# Reading a nanobody interface, mutant by mutant

A tryptophan set in a helix, with histidines close by on either side, is the landmark of this site on a DUF2218 domain-containing protein from Pseudomonas. The binder is a nanobody (VHH) of 121 residues. Every structure and binding effect described here is computed, not measured.

Target sequence: MPESRATVSTEHAVRCVTRLCRHWSHKFQVSFDESRGEIFFDPARCVLTVIEGGLQVLIEAPDEATLDQLEPVVADHLQRMVADEALQISWQR

Starting nanobody: EVQLLESGGGEVQPGGSLRLSCAASGFTLGNYIIHWYRQAPGKQREWVSTIYDDGDTDYASSVKGRFTISRDNAKNTLYLQMSSLRAEDTAVYYCAKESDGPYTTEEDDYWGQGTLVTVKP

The predicted pose of the binder on its target:
Amino acid sequence: MPESRATVSTEHAVRCVTRLCRHWSHKFQVSFDESRGEIFFDPARCVLTVIEGGLQVLIEAPDEATLDQLEPVVADHLQRMVADEALQISWQR
Amino acid sequence: EVQLLESGGGEVQPGGSLRLSCAASGFTLGNYIIHWYRQAPGKQREWVSTIYDDGDTDYASSVKGRFTISRDNAKNTLYLQMSSLRAEDTAVYYCAKESDGPYTTEEDDYWGQGTLVTVKP
Repeated sequence: MPESRATVSTEHAVRCVTRLCRHWSHKFQVSFDESRGEIFFDPARCVLTVIEGGLQVLIEAPDEATLDQLEPVVADHLQRMVADEALQISWQR
Repeated sequence: EVQLLESGGGEVQPGGSLRLSCAASGFTLGNYIIHWYRQAPGKQREWVSTIYDDGDTDYASSVKGRFTISRDNAKNTLYLQMSSLRAEDTAVYYCAKESDGPYTTEEDDYWGQGTLVTVKP
């Protein structure tokens, strides 16, 4: 499957993961704790992993067009989870 | 149908206070991330405050310490308590519900019609 990845620096990685996963649990199947979250968009998925100084984000999707669609959506929602902090999110494939 | 109706705007002197309300219908407000935004004449819409579905809150630096976002789940209503108001706070204030899905953008959020707050010079 095509993948896209971003490493995001933030002081609030645990908040990003838990807030985003809780937000999307209303519509999608989500599994998460304070260190990792996985959101199933079926057939795409998003994995967030807390690391030192931030988090890593992985998007897996069936094709490049779906990655193109999901990258800005995931980035926008991540930014909303720590609305008082400007996040720099750069996707790499 | 999702609807958001803002109220409580008006004219106030510098240093004054106002409480804005945002009545929600068509969804359970406490299950979603809800925002306040504002737009001054001739300017782009500016984020003001957010209440998250876990009850945590965030504020723009320009309003932190002066504004308080809250909600009353029994009334399905969001509030913005504004104090120590300044002329720069003059704007139309909007509440907005975070979009539900990954295939939507910020432009697909549900927005109210806004309520005008005027702080006299």

Residues are numbered sequentially along each chain, not by an antibody scheme. All mutations are in the nanobody's binding loops, CDR1 to CDR3. Each mutant is compared with the parent sequence, meaning the best design so far.

## 1. Y103N

Tyr103 in CDR3 has no contacts we can assign, because the starting nanobody cannot be placed reliably on the target. Here's what Y103N does in the prediction: it leaves affinity about unchanged. The smaller asparagine brings no clearer pose.

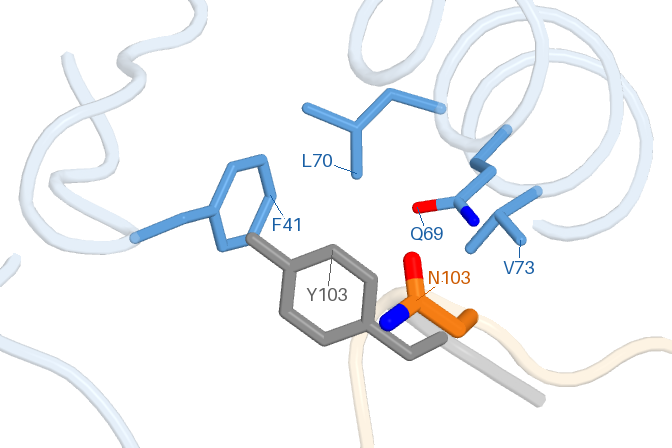
Y103N near target Phe41, Gln69, Leu70 and Val73, with the old side chain gray, the new one orange and target residues blue. In every panel, a dashed line is a polar contact in that particular model; the text follows the consensus of the predictions, so the two can differ.

## 2. Y52V, D53H and E106Y

These mutations replace Tyr52 and Asp53 in CDR2 and Glu106 in CDR3, none with known partners. Effect on the predicted hold: neither tighter nor looser. His53 rests against target Arg22 and hydrogen-bonds to its backbone, Tyr106 makes a backbone hydrogen bond to target Asp76, and Val52 finds no lasting partner. These contacts bring no net gain, so the parent sequence stays.

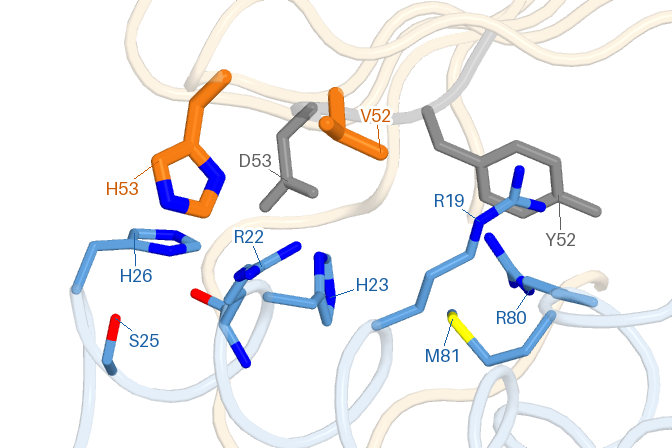
Y52V and D53H near target Arg19, Arg22, His23 and Met81.

## 3. Y52Q and T105Q

Glutamine replaces both Tyr52 and CDR3's Thr105, whose contacts are undefined. The modelled grip loosens. With no dependable pose, neither mutation can be singled out.

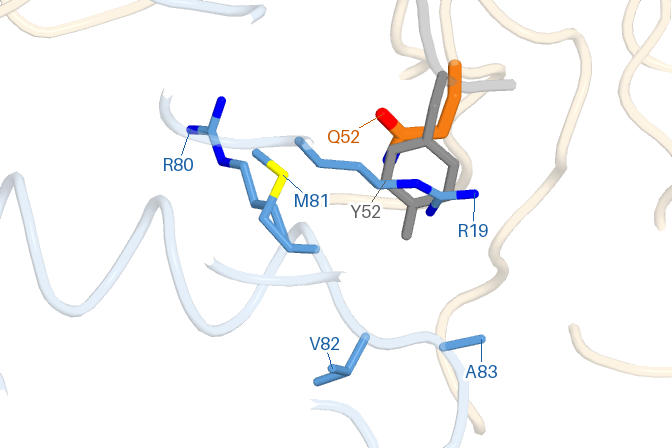
Y52Q near target Arg19, Met81 and Ala83.

## 4. Y59L

Tyr59 in CDR2, also without an assigned partner, becomes leucine. This mutant is predicted to bind about equally well. Leu59 only grazes target Asp84, which suggests a peripheral position.

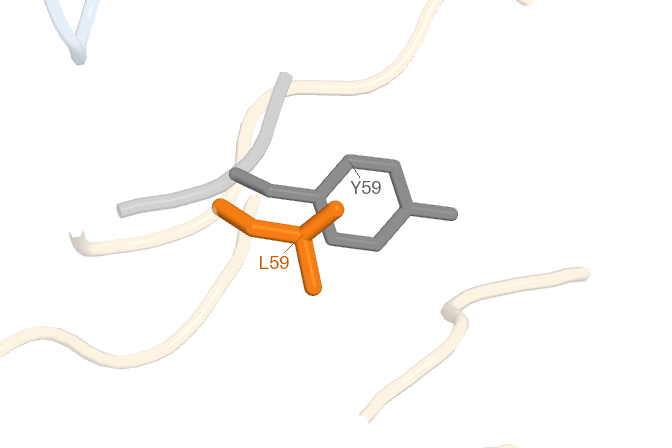
Y59L, with no target residue near enough to draw.

## 5. E98D and D100Y

Two CDR3 acids with unknown contacts change: Glu98 shortens and Asp100 turns aromatic. Computed affinity seems the same as the parent sequence's. The placement remains uncertain.

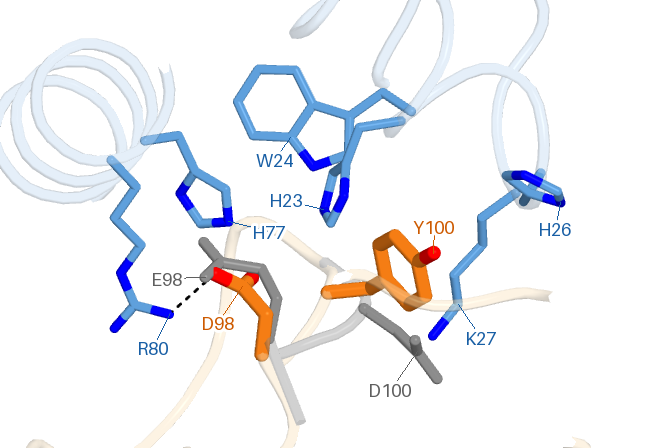
E98D and D100Y near target His23, Trp24, Lys27, His77 and Arg80.

## 6. Y52F and Y103E

Tyr52 loses its hydroxyl and Tyr103 becomes acidic, both still without defined partners. Carrying these mutations, the modelled complex appears as stable as before. No trustworthy pose emerges to say why.

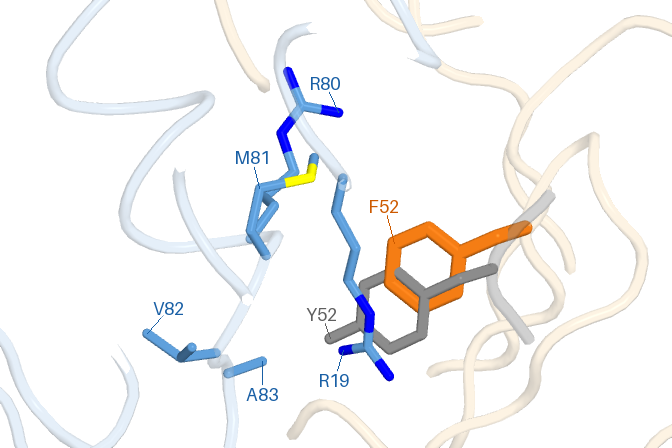
Y52F near target Arg19, Met81 and Ala83.

## 7. Y52S

Now Tyr52 alone shrinks to serine. Here's what Y52S does: it lowers predicted affinity. No contacts can be read, but the result suggests that a small polar side chain cannot stand in for the ring.

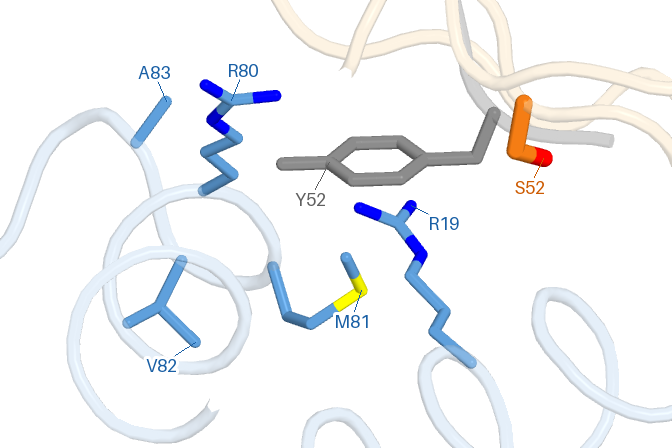
Y52S near target Arg19, Met81 and Ala83.

## 8. N31Y and T50D

Asn31 in CDR1 gains a ring and Thr50 in CDR2 gains a charge; neither has established contacts. Effect on the computed hold: looser. The pose is still unresolved, leaving the cause open.

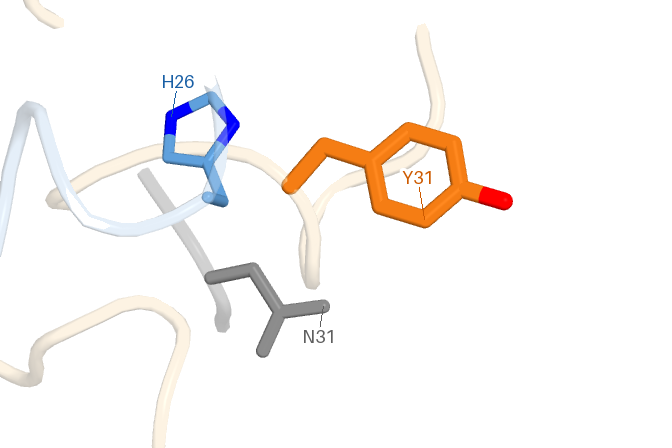
N31Y beside target His26.

## 9. D53E

Asp53, its partners unknown, grows by one carbon and keeps its charge. The predicted grip neither tightens nor loosens, and the nanobody still has no settled position.

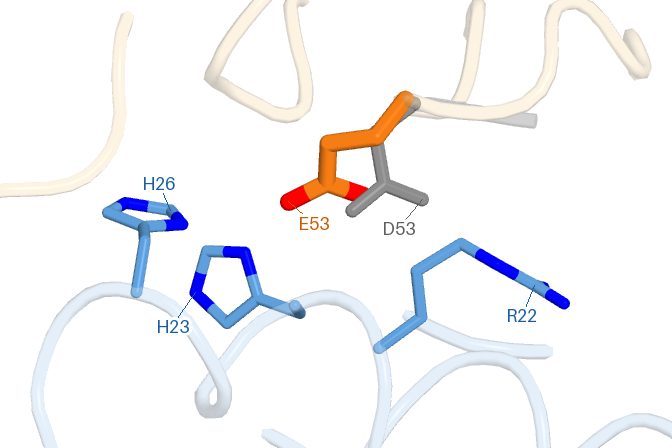
D53E near target Arg22, His23 and His26.

## 10. S99G

Ser99 in CDR3, likewise unplaced, loses its side chain. The S99G mutant is predicted to bind better. A pose now emerges, with Gly99 just brushing target Lys27. So faint a contact explains little, but glycine may let the loop bend or approach in a way serine cannot. This mutant becomes the parent sequence.

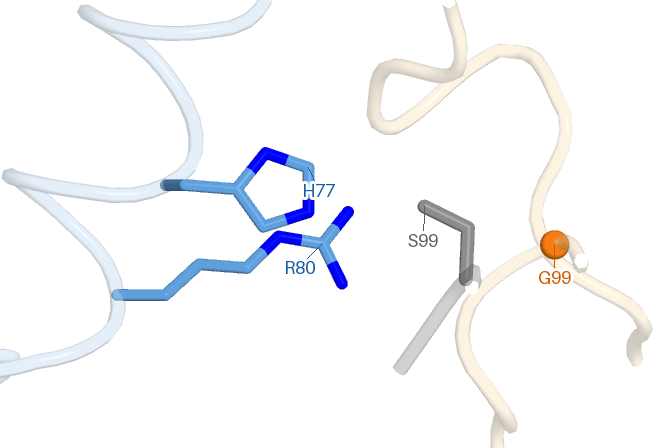
S99G near target His77 and Arg80.

## 11. Y103L and T104S

In CDR3, Tyr103 lies against target Gln69 and Leu70, while Thr104 skims target Val73 and His77. With both made smaller, predicted affinity is far lower. The reliable pose disappears too. Lost aromatic packing is a plausible cause, though T104S may contribute.

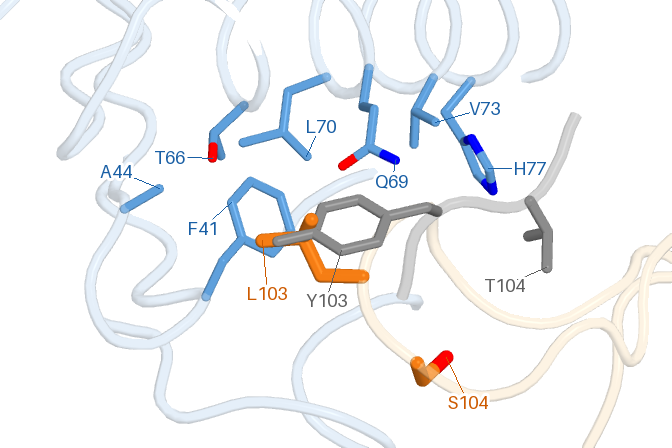
Y103L and T104S laid onto the earlier design's pose, near target Gln69, Leu70, Val73 and His77.

## 12. D53Y and D100W

Asp53 touches and hydrogen-bonds to target His23, whereas Asp100 has no consistent partner. Carrying large aromatics at both positions, the modelled complex appears less stable. Its pose becomes uncertain, perhaps through crowding or the loss of acids facing a basic surface.

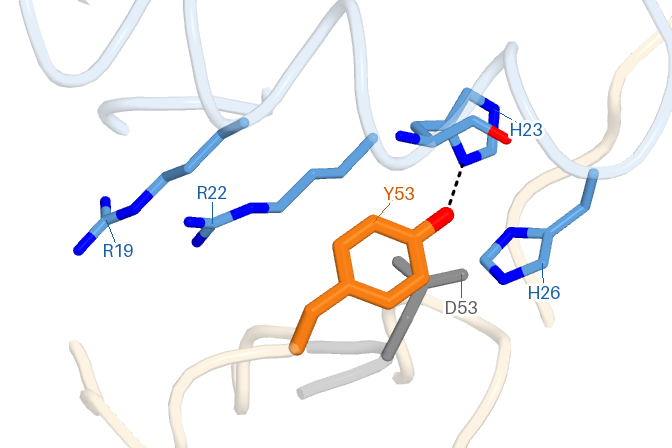
D53Y near target Arg19, Arg22, His23 and His26.

## 13. Y59L and G101S

Tyr59 lightly touches target Asp84, and CDR3's Gly101 does the same with target Lys27. Here's what these mutations do: they raise predicted affinity greatly.

Leu59 still only grazes target Asp84, and Ser101 holds no steady contact. Elsewhere, binder Tyr52 gains packing with target Arg80, and binder Pro102 with target Lys27. Binder Ile33 leaves target Met81, and binder Glu98 loses its salt bridge to target Lys27. The mutated residues' own contacts don't explain the gain, and Y59L alone is neutral in the starting background. Both mutations carry forward.

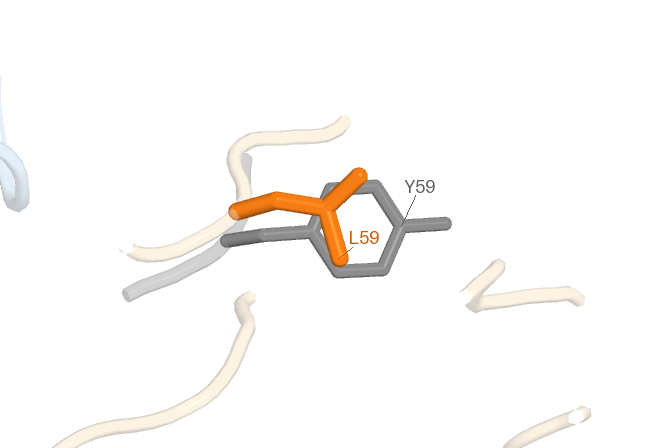
Y59L, with no target residue within drawing range.

## 14. N31D, E98Q and S101G

Asn31 brushes target Lys27, Glu98 barely reaches target His23, His77 and Arg80, and Ser101 has no regular partner. Effect of the three mutations on the predicted hold: tighter.

The pose shifts. Gln98 now nestles against those same histidines and arginine, Asp31 makes a backbone hydrogen bond to target His26, and Gly101 skims the patch around target Trp24. Binder Tyr32 and Ile33 gain packing with target His26 and Met81, respectively. Binder Tyr52 trades hydrogen bonds with target Arg19 and Arg80 for one to the target's Ala83 backbone, and binder His35 loses its bond to target Arg80.

A neutral amide may fit better at position 98, but no mutation is isolated here. This is the new parent sequence.

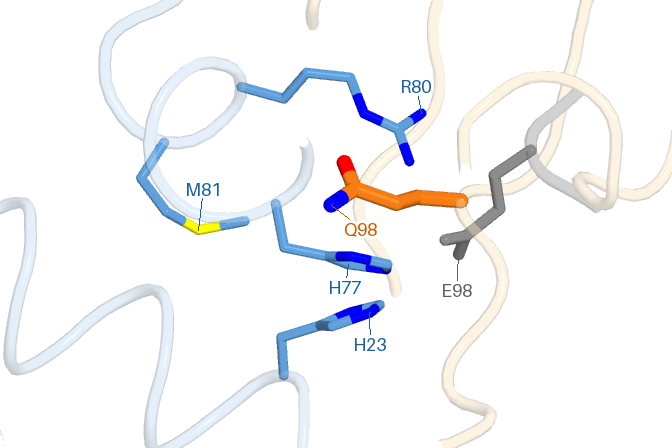
E98Q near target His23, His77, Arg80 and Met81.

## 15. Y52F, L59Y and Q98L

Tyr52 leans on target Arg19 and Met81 and hydrogen-bonds to the target backbone at Met81 and Ala83. Leu59 grazes target Asp84, and Gln98 sits against target His23, His77 and Arg80. This mutant's modelled grip loosens sharply.

The new side chains keep the same neighbours, but Phe52 cannot make those hydrogen bonds. Binder Asp54 also loses its salt bridge to target Arg19, and CDR3 loses contacts with target Asp76. The missing hydroxyl is a reasonable suspect, though three residues change together. Phenylalanine and valine are tolerated here in mutants 6 and 2, possibly because their parent sequence has no settled pose to lose.

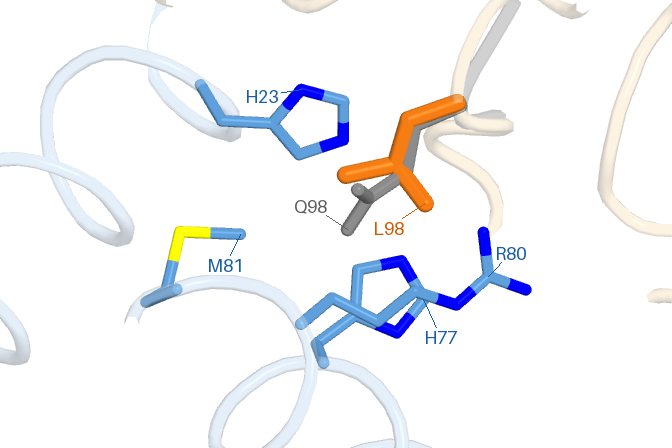
Q98L near target His23, His77, Arg80 and Met81.

## 16. D109E

Asp109 in CDR3 forms a salt bridge with target Arg80. The D109E mutant is expected to bind worse. Glu109 keeps the bridge, and binder Glu107 and Asp108 gain bridges to target Lys27, but binder Glu106 loses its backbone hydrogen bond to target Asp76. The longer side chain may displace the loop at a cost that extra charge pairs don't repay.

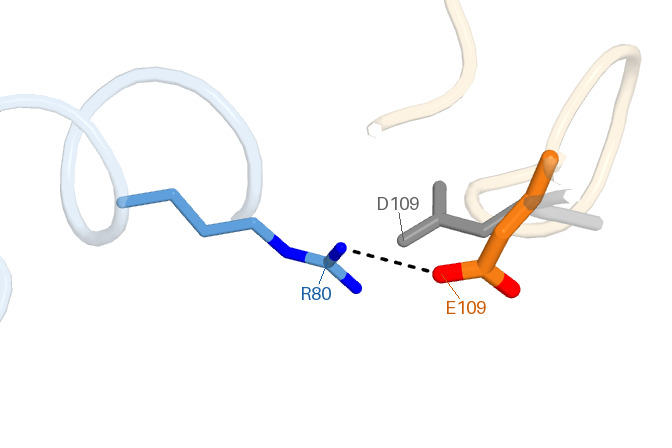
D109E beside target Arg80.

## 17. P102L

Pro102 in CDR3 rests on target Phe28 and Phe41. With leucine there, computed affinity seems the same. Leu102 additionally reaches target Trp24, Leu70 and Val73, and binder His35 and Tyr37 gain hydrogen bonds to target Arg80. However, binder Tyr103 comes away from target Gln69 and Leu70, and binder Asp100 from target His23. Gains and losses may cancel, and the parent sequence keeps proline.

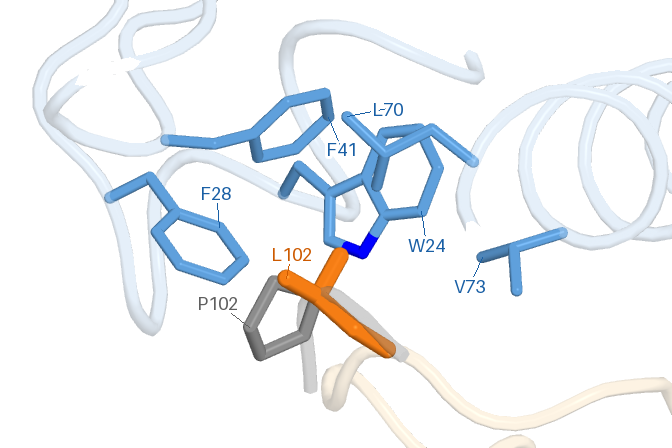
P102L among target Trp24, Phe28, Phe41, Leu70 and Val73.

## 18. G99S

Gly99 now makes backbone hydrogen bonds to target His23 and His77. Carrying G99S, the predicted complex appears less stable. Ser99 keeps the bond to target His23 but loses the other. Together with mutant 10, this suggests that even a small side chain hinders the backbone's fit.

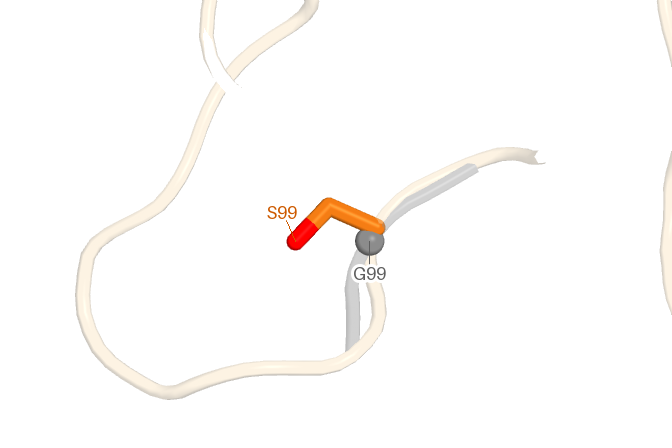
G99S, with no target residue close enough to show.

## 19. Y52N

Asparagine replaces Tyr52, which spans target Arg19, Met81 and Ala83. Here's what Y52N does: it lowers predicted affinity greatly. Asn52 still touches target Arg19 but loses the methionine packing and the bonds to the target backbone. Binder Asp58 replaces Asp54 in a salt bridge to target Arg19, and binder His35 leaves target Arg80. Asparagine is probably too short to do tyrosine's job.

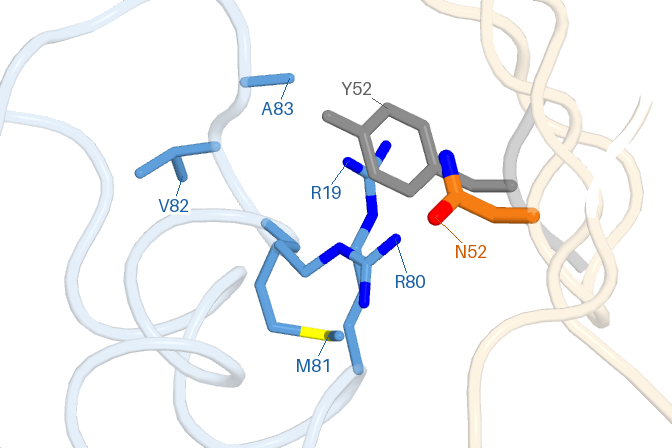
Y52N near target Arg19, Arg80, Met81 and Ala83.

## What this target wants

The best design overall is mutant 14, which differs from the start by N31D, Y59L, E98Q and S99G. It is predicted to bind far better than the start, with a confidently modelled interface.

Final nanobody: EVQLLESGGGEVQPGGSLRLSCAASGFTLGDYIIHWYRQAPGKQREWVSTIYDDGDTDLASSVKGRFTISRDNAKNTLYLQMSSLRAEDTAVYYCAKQGDGPYTTEEDDYWGQGTLVTVKP

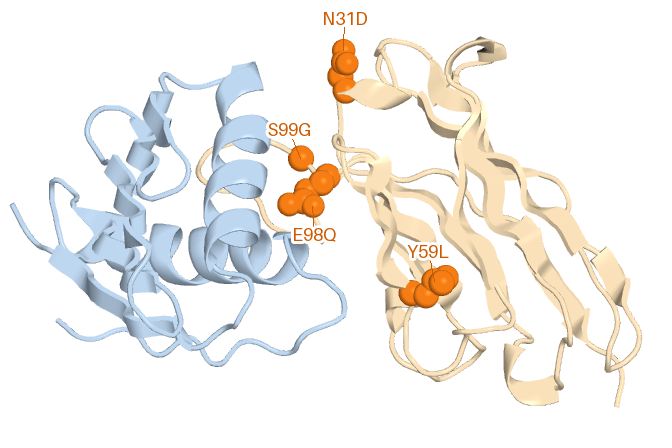
The final complex, with the target pale blue, the binder pale orange and side chains that differ from the start as orange spheres.

The predictions favor a CDR3 that fits closely against target His23, His77 and Arg80. On the binder, that means glycine at 99 for backbone hydrogen bonds and a short aspartate at 109 for the salt bridge. Glutamine at 98 suits this patch too, though its individual contribution is unproven. Further along, proline or leucine at 102 covers the target's phenylalanines, and Tyr103 lies against target Gln69 and Leu70.

In CDR2, the predictions favor tyrosine at 52, whose ring packs while its hydroxyl can reach the target backbone. Beside it, binder Asp53, Asp54 and Asp56 complement the positive patch formed by target Arg19 and Arg22.

They disfavor serine at 99, glutamate at 109 and small polar residues at 52, as well as shrinking 103 and 104 together or placing bulky aromatics at both 53 and 100.